User: The site on this Sphingobacterium phage protein mixes greasy side chains with polar groups and exposed loop backbone. How does an antibody Fv cover it while satisfying the polar atoms it buries?

Target: MKKQNSRILDLKEVGFTDLEGNFTAINFDQKDLGNTLFKNAQSIEMDAFAKAIHTDGKAELNEVVEGELISMVQHMYQHRVSQALIETIKKIK

Starting binder: VH: QVQLLESGAELARPGASVKLSCKASGYTFTFFPIQWVRQRPGQGLEWIGAIDVLDDDTRYSQKFKGKATLTADTSSSTASMQLSSLASEDSAVYYCARPGAFDHYWGQGTSVTVSS VL: DIQMTQSPSSLSASLGGKVTITCKANQDIKKYVAWYQHKPGKGPRLLIYYASLLASGISSRFSGSGSGRDYSFSISNLEPEDAATYYCLQLYEYPLTFGGGTKLEIK

The two are predicted to dock like this:
């Protein structure tokens, strides 16, 4: 059982990389983020995503969730935090 | 349990400056902007500006450029607004806030009175 | 800059009645609008966010609707404590902008 094409957003992998290449993870409150996504979800897919973020700090992306998530995150945090998360989402293939 | 606790009332003379503070608790300070709003007596709510407290990036309403200066100190989770060249029309209640698209929190307001 | 044109500026209504307040933006704001109640001596109180979603702990007598540039806010079954000034706020882009406010009096 080798094939797993899961696209996983893991909050521990979101952060800032400085000019020297040093990564600093953003320490998200996964329960707060999960609750915000769940309260404001507009799809069943986002409901499930929000629960997984709340519980595990990571969740599977799909094309429906990705679009809704980017739109919400863009208006959720200050710019640098939102951009770090959005850039991470866009890199996941 | 998010709280935005504002500093106490200010009494100032025309031409002076005051610095208002807003101490945040119950959330990660560096994740969200702090925004400032005022209400003059008998007037509507006016948006003054916002600060992204992680990198000190600021945005101001055109009316308040040169009047207000926003700063933040992440070590104390405190945002501040300095109001300069005070005039009687600057007498108002000033609020700090996190009015985001999905979560909204407001301080209790700080009264500024410029002596007449 | 986005302008929010709020109407009416003042309104008087009877207990048990219904009122509707509108805000029109000068561009599409994609439902990024909130409605606030403001009473003297208190901070603004969020009622409705994202055009139509009820804030936590707020009575379902308050409602909102709209899309694009045109947004409405209503209070049904008016109570004495609804006397206040109401504001829309657009949250789509900086600078954030309030509507001019609507002062509601209860007869």
């Amino acid at each position: 059982m080798k094939k797993q094409n899961s696209r996983i957003l893991d909050l521990k992998e979101v952060g800032f990389t400085d000019l020297e290449g040093n990564f600093t993870a953003i320490n998200f409150d996964q329960k707060d983020l999960g609750n915000t996504l769940f309260k404001n979800a507009q799809s069943i897919e986002m409901d499930a995503f929000a629960k997984a973020i709340h519980t595990d700090g990571k969740a599977e992306l799909n094309e429906v969730v990705e679009g809704e998530l980017i739109s919400m995150v863009q208006h959720m945090y200050q710019h640098r935090v939102s951009q770090a998360l959005i850039e991470t989402i866009k890199k996941i293939k | 349990q998010v709280q935005l606790l504002e500093s106490g009332a200010e009494l100032a003379r025309p031409g002076a400056s005051v610095k208002l503070s807003c101490k945040a608790s119950g959330y990660t300070f560096t994740f969200f902007p702090i925004q400032w709003v005022r209400q003059r007596p008998g007037q509507g709510l006016e948006w003054i500006g916002a600060i992204d407290v992680l990198d000190d990036d600021t945005r101001y309403s055109q009316k308040f450029k040169g009047k207000a200066t926003l700063t933040a100190d992440t070590s104390s989770s405190t945002a501040s607004m300095q109001l300069s060249s005070l005039a009687s029309e600057d007498s108002a209640v000033y609020y700090c806030a996190r009015p985001g698209a999905f979560d909204h929190y407001w301080g209790q307001g700080t009264s500024v009175t410029v002596s007449s | 800059d986005i302008q929010m044109t709020q109407s009416p500026s003042s309104l008087s209504a009877s207990l048990g009645g219904k009122v509707t307040i509108t805000c029109k933006a000068n561009q599409d704001i994609k439902k990024y609008v909130a409605w606030y109640q403001h009473k003297p001596g208190k901070g603004p109180r969020l009622l409705i966010y994202y055009a139509s979603l009820l804030a936590s702990g707020i009575s379902s007598r308050f409602s909102g609707s709209g899309s694009g540039r045109d947004y409405s806010f209503s209070i049904s079954n008016l109570e004495p404590e609804d006397a206040a000034t109401y504001y829309c706020l657009q949250l789509y882009e900086y600078p954030l902008t309030f509507g001019g406010g609507t002062k509601l009096e209860i007869k």

Advisor: Heavy Phe31 and Phe32 in CDR-H1 rest against target Tyr77, while CDR-H1 and CDR-H2 backbone hydrogen-bonds to target Gln78. Light-chain tyrosines meet target Asn40, Gln42 and His75. Numbering is sequential along each chain. All structures and changes in binding here are predictions, not measurements.

User: Do heavy Thr30Asn, Phe32Trp and Pro33Asn loosen the binder's hold?

Advisor: Yes, the predicted hold is far weaker. These CDR-H1 positions originally engage target Met76, Tyr77 and Gln78. No reliable pose emerges to show which mutation is responsible.

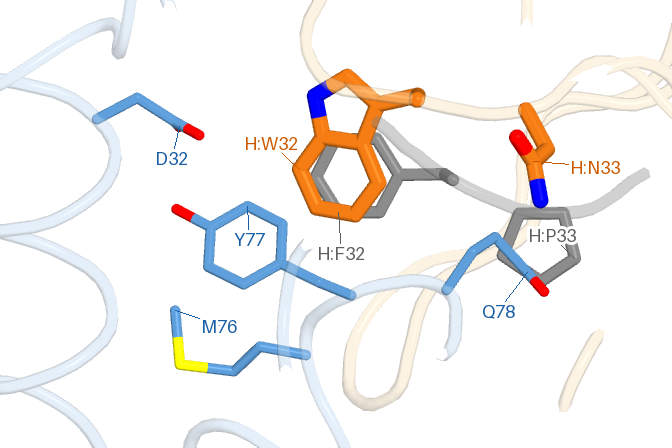
Heavy Phe32Trp and Pro33Asn near target Met76, Tyr77 and Gln78, with old side chains gray, new ones orange and target residues blue. Dashes in these pictures mark polar contacts in a single prediction; a bond that most other predictions lack is treated as absent in the text.

User: Is heavy Asp52Leu with light Tyr32Asn and Tyr50Leu an improvement?

Advisor: No, a large predicted regression, with uncertain placement. Light Tyr32 in CDR-L1 hydrogen-bonds to target Ser71 and His75, which a shorter asparagine may not reach. The leucines replace residues touching target Gln78 and Gln42.

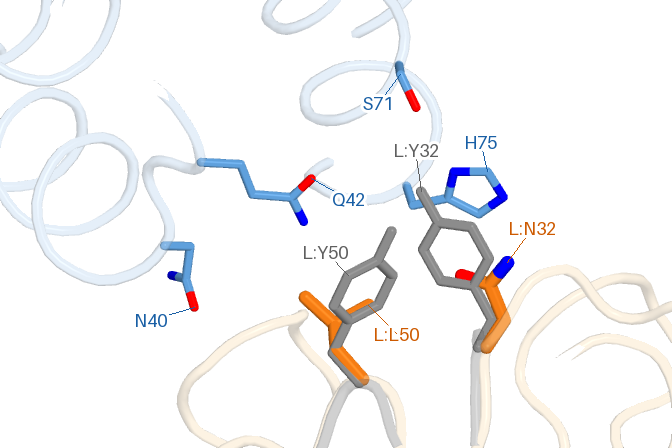
Light Tyr32Asn and Tyr50Leu overlaid on the earlier pose, near target Gln42, Ser71 and His75.

User: What would heavy Phe31Asp and Arg59Met with light Leu53Val do to binding?

Advisor: Probably weaken it greatly. Of the replaced residues, only heavy Phe31 makes substantial contact, against target Ile26, Asn27, Phe28 and Tyr77. Burying a charge there may be costly, though the new geometry is unresolved.

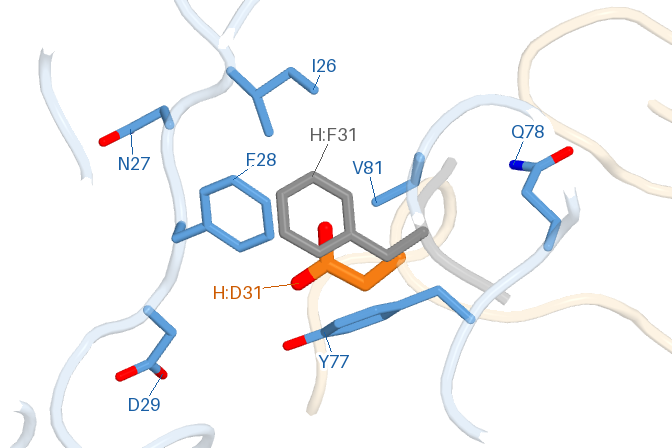
Heavy Phe31Asp overlaid on the earlier pose, near target Ile26, Phe28 and Tyr77.

User: Assess whether heavy Leu54Trp and Ala101Met with light Tyr32Leu gain or lose affinity.

Advisor: They are expected to lose heavily, with no settled pose. Larger residues might crowd target Phe16 and His75, and leucine cannot supply light Tyr32's hydrogen bonds.

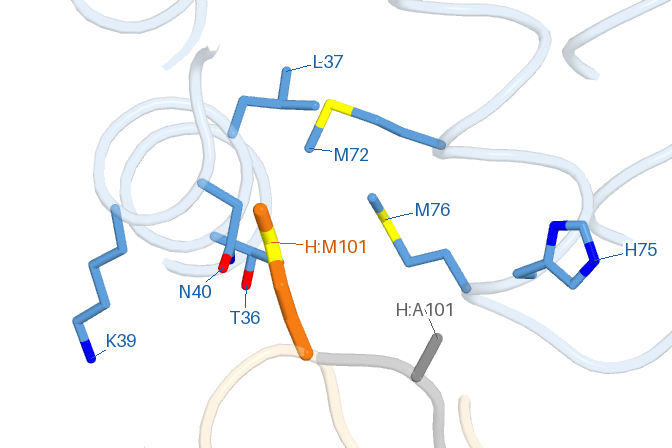
Heavy Ala101Met overlaid on the earlier pose, near target Asn40, His75 and Met76.

User: Tell me whether light Tyr49Trp, Tyr50Leu and Leu91Phe improve affinity.

Advisor: No, predicted affinity drops sharply. Light Tyr49, in the framework, hydrogen-bonds to target Asn40, and light Tyr50 lies against target Gln42. These amides may prefer tyrosine's polar ring, but no dependable pose confirms it.

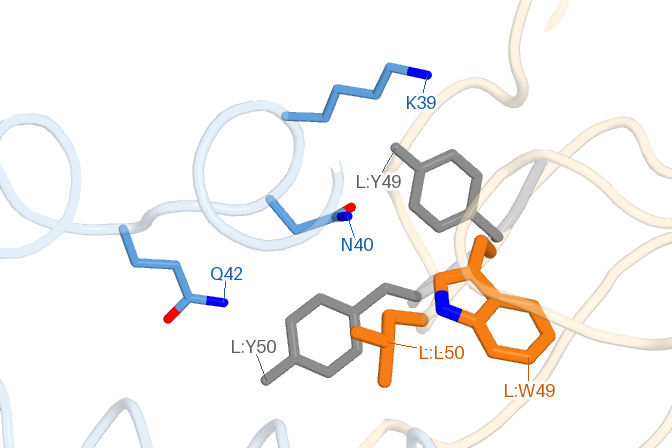
Light Tyr49Trp and Tyr50Leu overlaid on the earlier pose, near target Asn40 and Gln42.

User: Do heavy Phe32Tyr and Ala101Ile with light Glu93Gln reduce the hold?

Advisor: Yes, the modelled hold falls steeply. The heavy mutations add a hydroxyl near target Met76 and a branched side chain near target His75. With placement uncertain, the cause stays open.

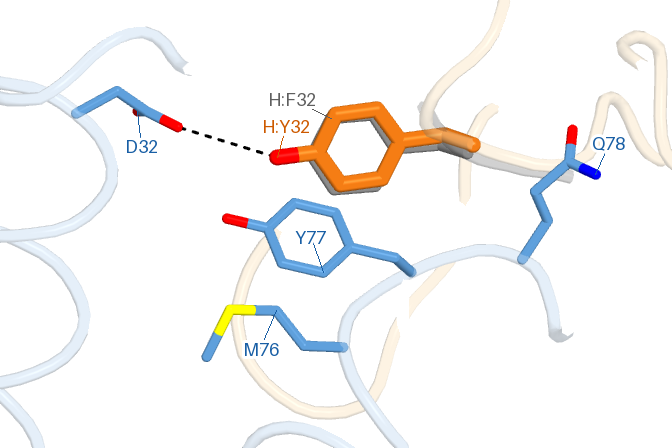
Heavy Phe32Tyr near target Met76 and Tyr77.

User: Does heavy Phe31Glu with light Leu91Gln and Tyr92Phe improve binding?

Advisor: No, a large computed regression, without a trustworthy pose. Both light positions only graze target His75, so I suspect the acid replacing heavy Phe31's ring.

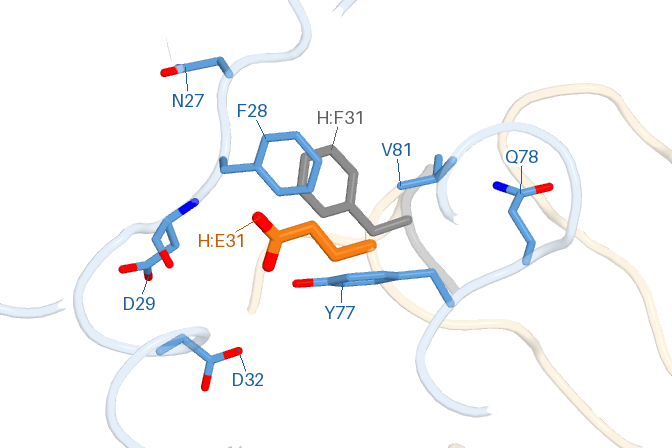
Heavy Phe31Glu overlaid on the earlier pose, near target Phe28, Asp29 and Tyr77.

User: What do you expect from heavy Phe31Asn, Leu54Glu and Asp103Glu?

Advisor: I expect much weaker binding. Heavy Leu54 in CDR-H2 leans on target Phe16, a plausibly poor neighbour for glutamate. No clear pose separates that from the other mutations.

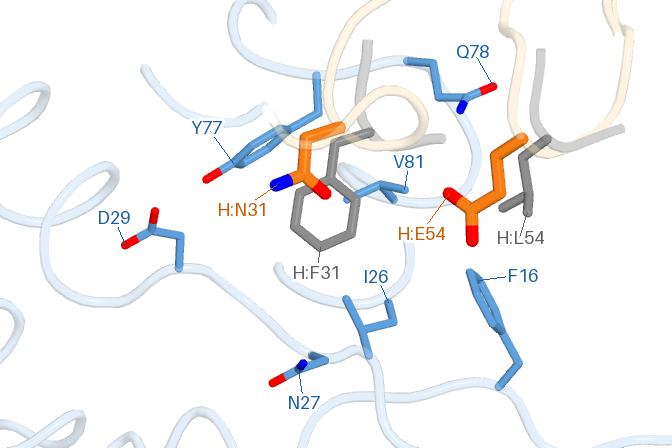
Heavy Phe31Asn and Leu54Glu overlaid on the earlier pose, near target Phe16, Asn27 and Tyr77.

User: Would heavy Phe31Trp and Phe32Trp with light Tyr32Thr gain or lose affinity?

Advisor: A large loss is predicted. The placement is unclear, but adjacent tryptophans may overfill the space around target Tyr77, and threonine lacks the ring that covers target His75.

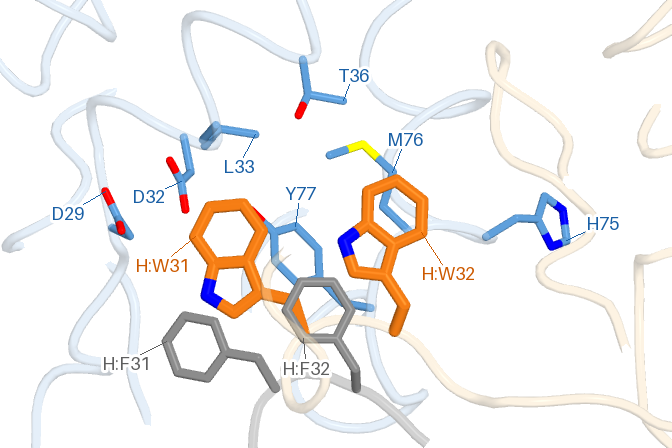
Heavy Phe31Trp and Phe32Trp near target Met76 and Tyr77.

User: Do heavy Phe31Pro, Leu54Phe and Phe102Leu improve affinity?

Advisor: No, predicted affinity is about steady. Heavy Pro31 leaves target Ile26 through Phe28 but touches Tyr77 and Val81, keeping the backbone bond to Gln78. Heavy Phe54 still meets target Phe16, while heavy Leu102 loses target Met72. New packing nearby may compensate. The start remains the working design.

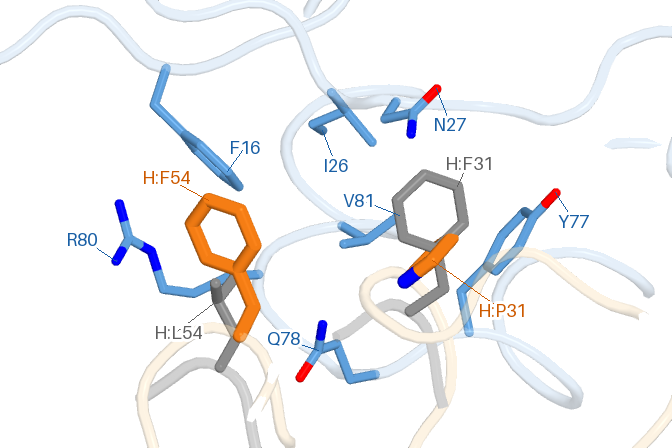
Heavy Phe31Pro and Leu54Phe near target Phe16, Tyr77 and Val81.

User: Do heavy Pro33Tyr and Val53Ile with light Leu53Glu weaken the hold?

Advisor: Yes, the computed hold is greatly reduced, and no convincing pose appears. Both heavy positions contact target Gln78, so reshaping them might disturb its hydrogen bonds.

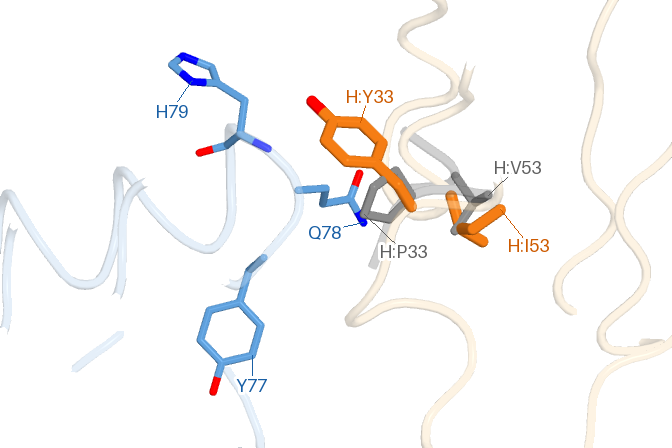
Heavy Pro33Tyr and Val53Ile overlaid on the earlier pose, near target Gln78 and His79.

User: Are heavy Phe31Asn and Gly100Asn with light Leu53Arg an improvement?

Advisor: Yes, a large predicted improvement, and this becomes the working design. Heavy Asn31 trades some packing for a hydrogen bond to target Asn27's backbone. In CDR-H3, heavy Asn100 bonds to target Met76's backbone, where glycine has no lasting contact. Light Arg53 hydrogen-bonds to target Asn40, which leucine only brushes. Pairing these polar groups probably helps, though no mutation earns the credit alone.

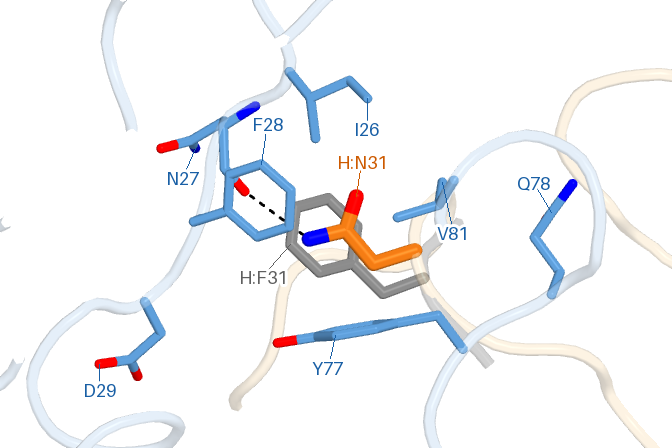
Heavy Phe31Asn near target Asn27, Tyr77 and Gln78.

User: What would heavy Phe32Tyr, Val53Ile and Ala101Leu do to binding?

Advisor: Next to nothing is the prediction, so they are not kept. Heavy Tyr32 loses target Met76, heavy Leu101 adds packing against target His75, and heavy Ile53 retains its backbone bond to target Gln78. The changes may cancel.

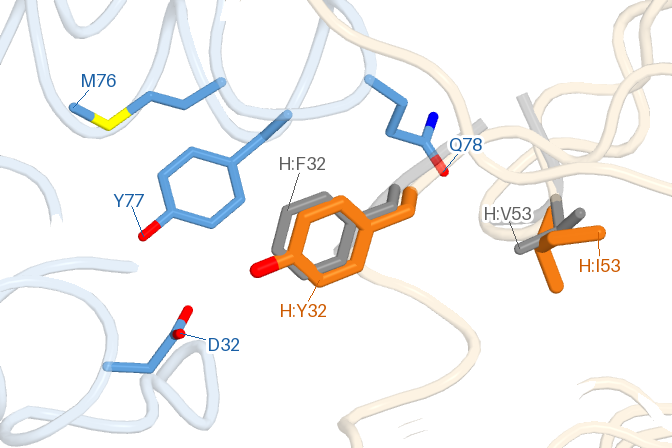
Heavy Phe32Tyr and Val53Ile near target Met76, Tyr77 and Gln78.

User: Assess heavy Thr30Ala and Leu54Phe with light Tyr32Phe.

Advisor: This design is expected to lose affinity. Light Phe32 still covers target His75 but cannot hydrogen-bond to it, and heavy Thr28 loses its bond to target Asn27. That may outweigh heavy Ala30's new backbone bond to target Gln78 and heavy Phe54's added contact with target Arg80.

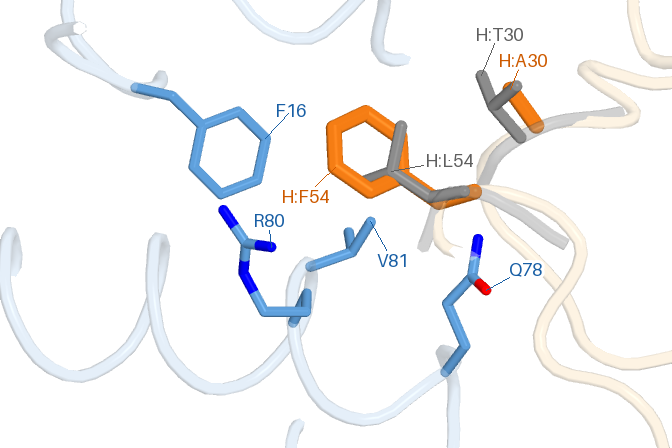
Heavy Leu54Phe and Thr30Ala near target Phe16, Gln78 and Arg80.

User: Does heavy Phe102Leu with light Arg53Asn and Leu91Met improve affinity?

Advisor: No, modelled affinity drops. Heavy Phe102 spans target Thr36, Asn40, Met72 and Met76, whereas leucine keeps only Asn40. Light Asn53 loses target Asn40, and heavy Asn100 releases target Met76. Shorter side chains seem to leave this patch poorly covered.

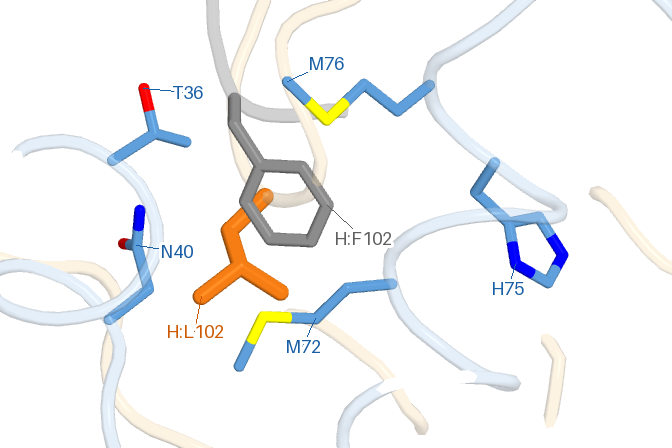
Heavy Phe102Leu near target Thr36, Asn40, Met72 and Met76.

User: Do heavy Pro33Arg and Asn100Tyr with light Tyr92Pro reduce the hold?

Advisor: No, the predicted hold becomes firmer, making this the working design. Heavy Tyr100 lies against target Met76 and Tyr77 and bonds to the backbone of Gln78 instead of Met76. Heavy Arg33 keeps proline's contact with target Gln78, and light Pro92 swaps a backbone bond to target His75 for packing. Heavy Thr30 and Phe32 gain backbone bonds to target Gln78, so a better-anchored loop may explain the gain.

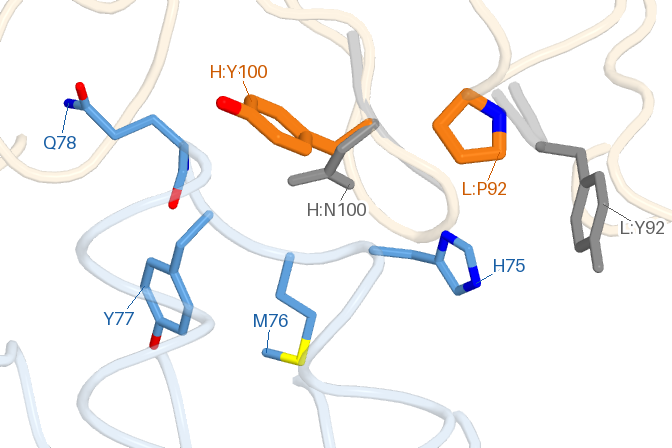
Heavy Asn100Tyr and light Tyr92Pro near target His75 through Gln78.

User: Are heavy Phe32Leu and Leu54Lys with light Arg53Leu an improvement?

Advisor: No, a large predicted regression with no credible pose. Removing a ring from target Met76 and Tyr77, placing charge beside target Phe16 and withdrawing arginine from target Asn40 could each contribute.

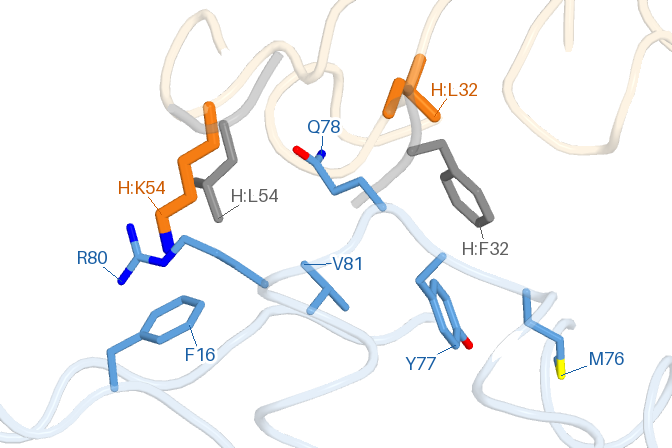
Heavy Phe32Leu and Leu54Lys overlaid on the earlier pose, near target Phe16, Met76 and Tyr77.

User: Which design is best overall?

Advisor: The one carrying heavy Phe31Asn, Pro33Arg and Gly100Tyr with light Leu53Arg and Tyr92Pro. It is predicted to be far better than the start, with a confidently modelled interface.

Its sequence: VH: QVQLLESGAELARPGASVKLSCKASGYTFTNFRIQWVRQRPGQGLEWIGAIDVLDDDTRYSQKFKGKATLTADTSSSTASMQLSSLASEDSAVYYCARPYAFDHYWGQGTSVTVSS VL: DIQMTQSPSSLSASLGGKVTITCKANQDIKKYVAWYQHKPGKGPRLLIYYASRLASGISSRFSGSGSGRDYSFSISNLEPEDAATYYCLQLPEYPLTFGGGTKLEIK

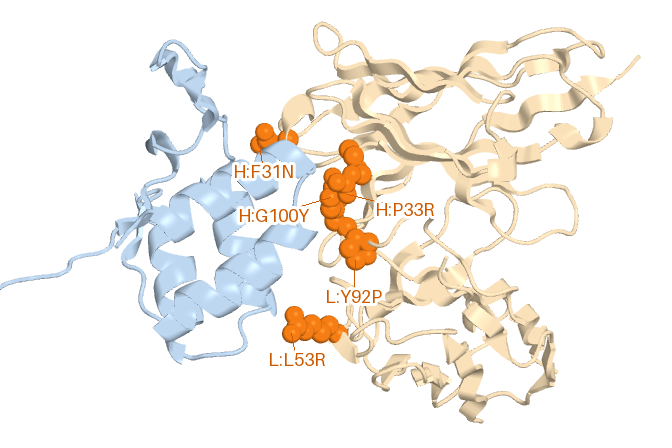
The final complex, target pale blue and binder pale orange, with side chains that differ from the start as orange spheres.

User: What does this target want from a binder?

Advisor: The predictions favor hydrogen bonds to its loops, flanked by hydrophobic packing. CDR-H1 and CDR-H2 backbone holds target Gln78, while an amide at heavy 31 and tyrosine at heavy 100 reach exposed target backbone. They also favor aromatic rings at heavy 32 and 102, leucine at heavy 54 against target Phe16, tyrosine at light 32 for target His75, and light Tyr49 and Arg53 around target Asn40.

They disfavor designs with acids at heavy 31, tryptophan at heavy 32, charge at heavy 54 or a replaced light Tyr32. Because the mutations come in groups, each preference remains an inference.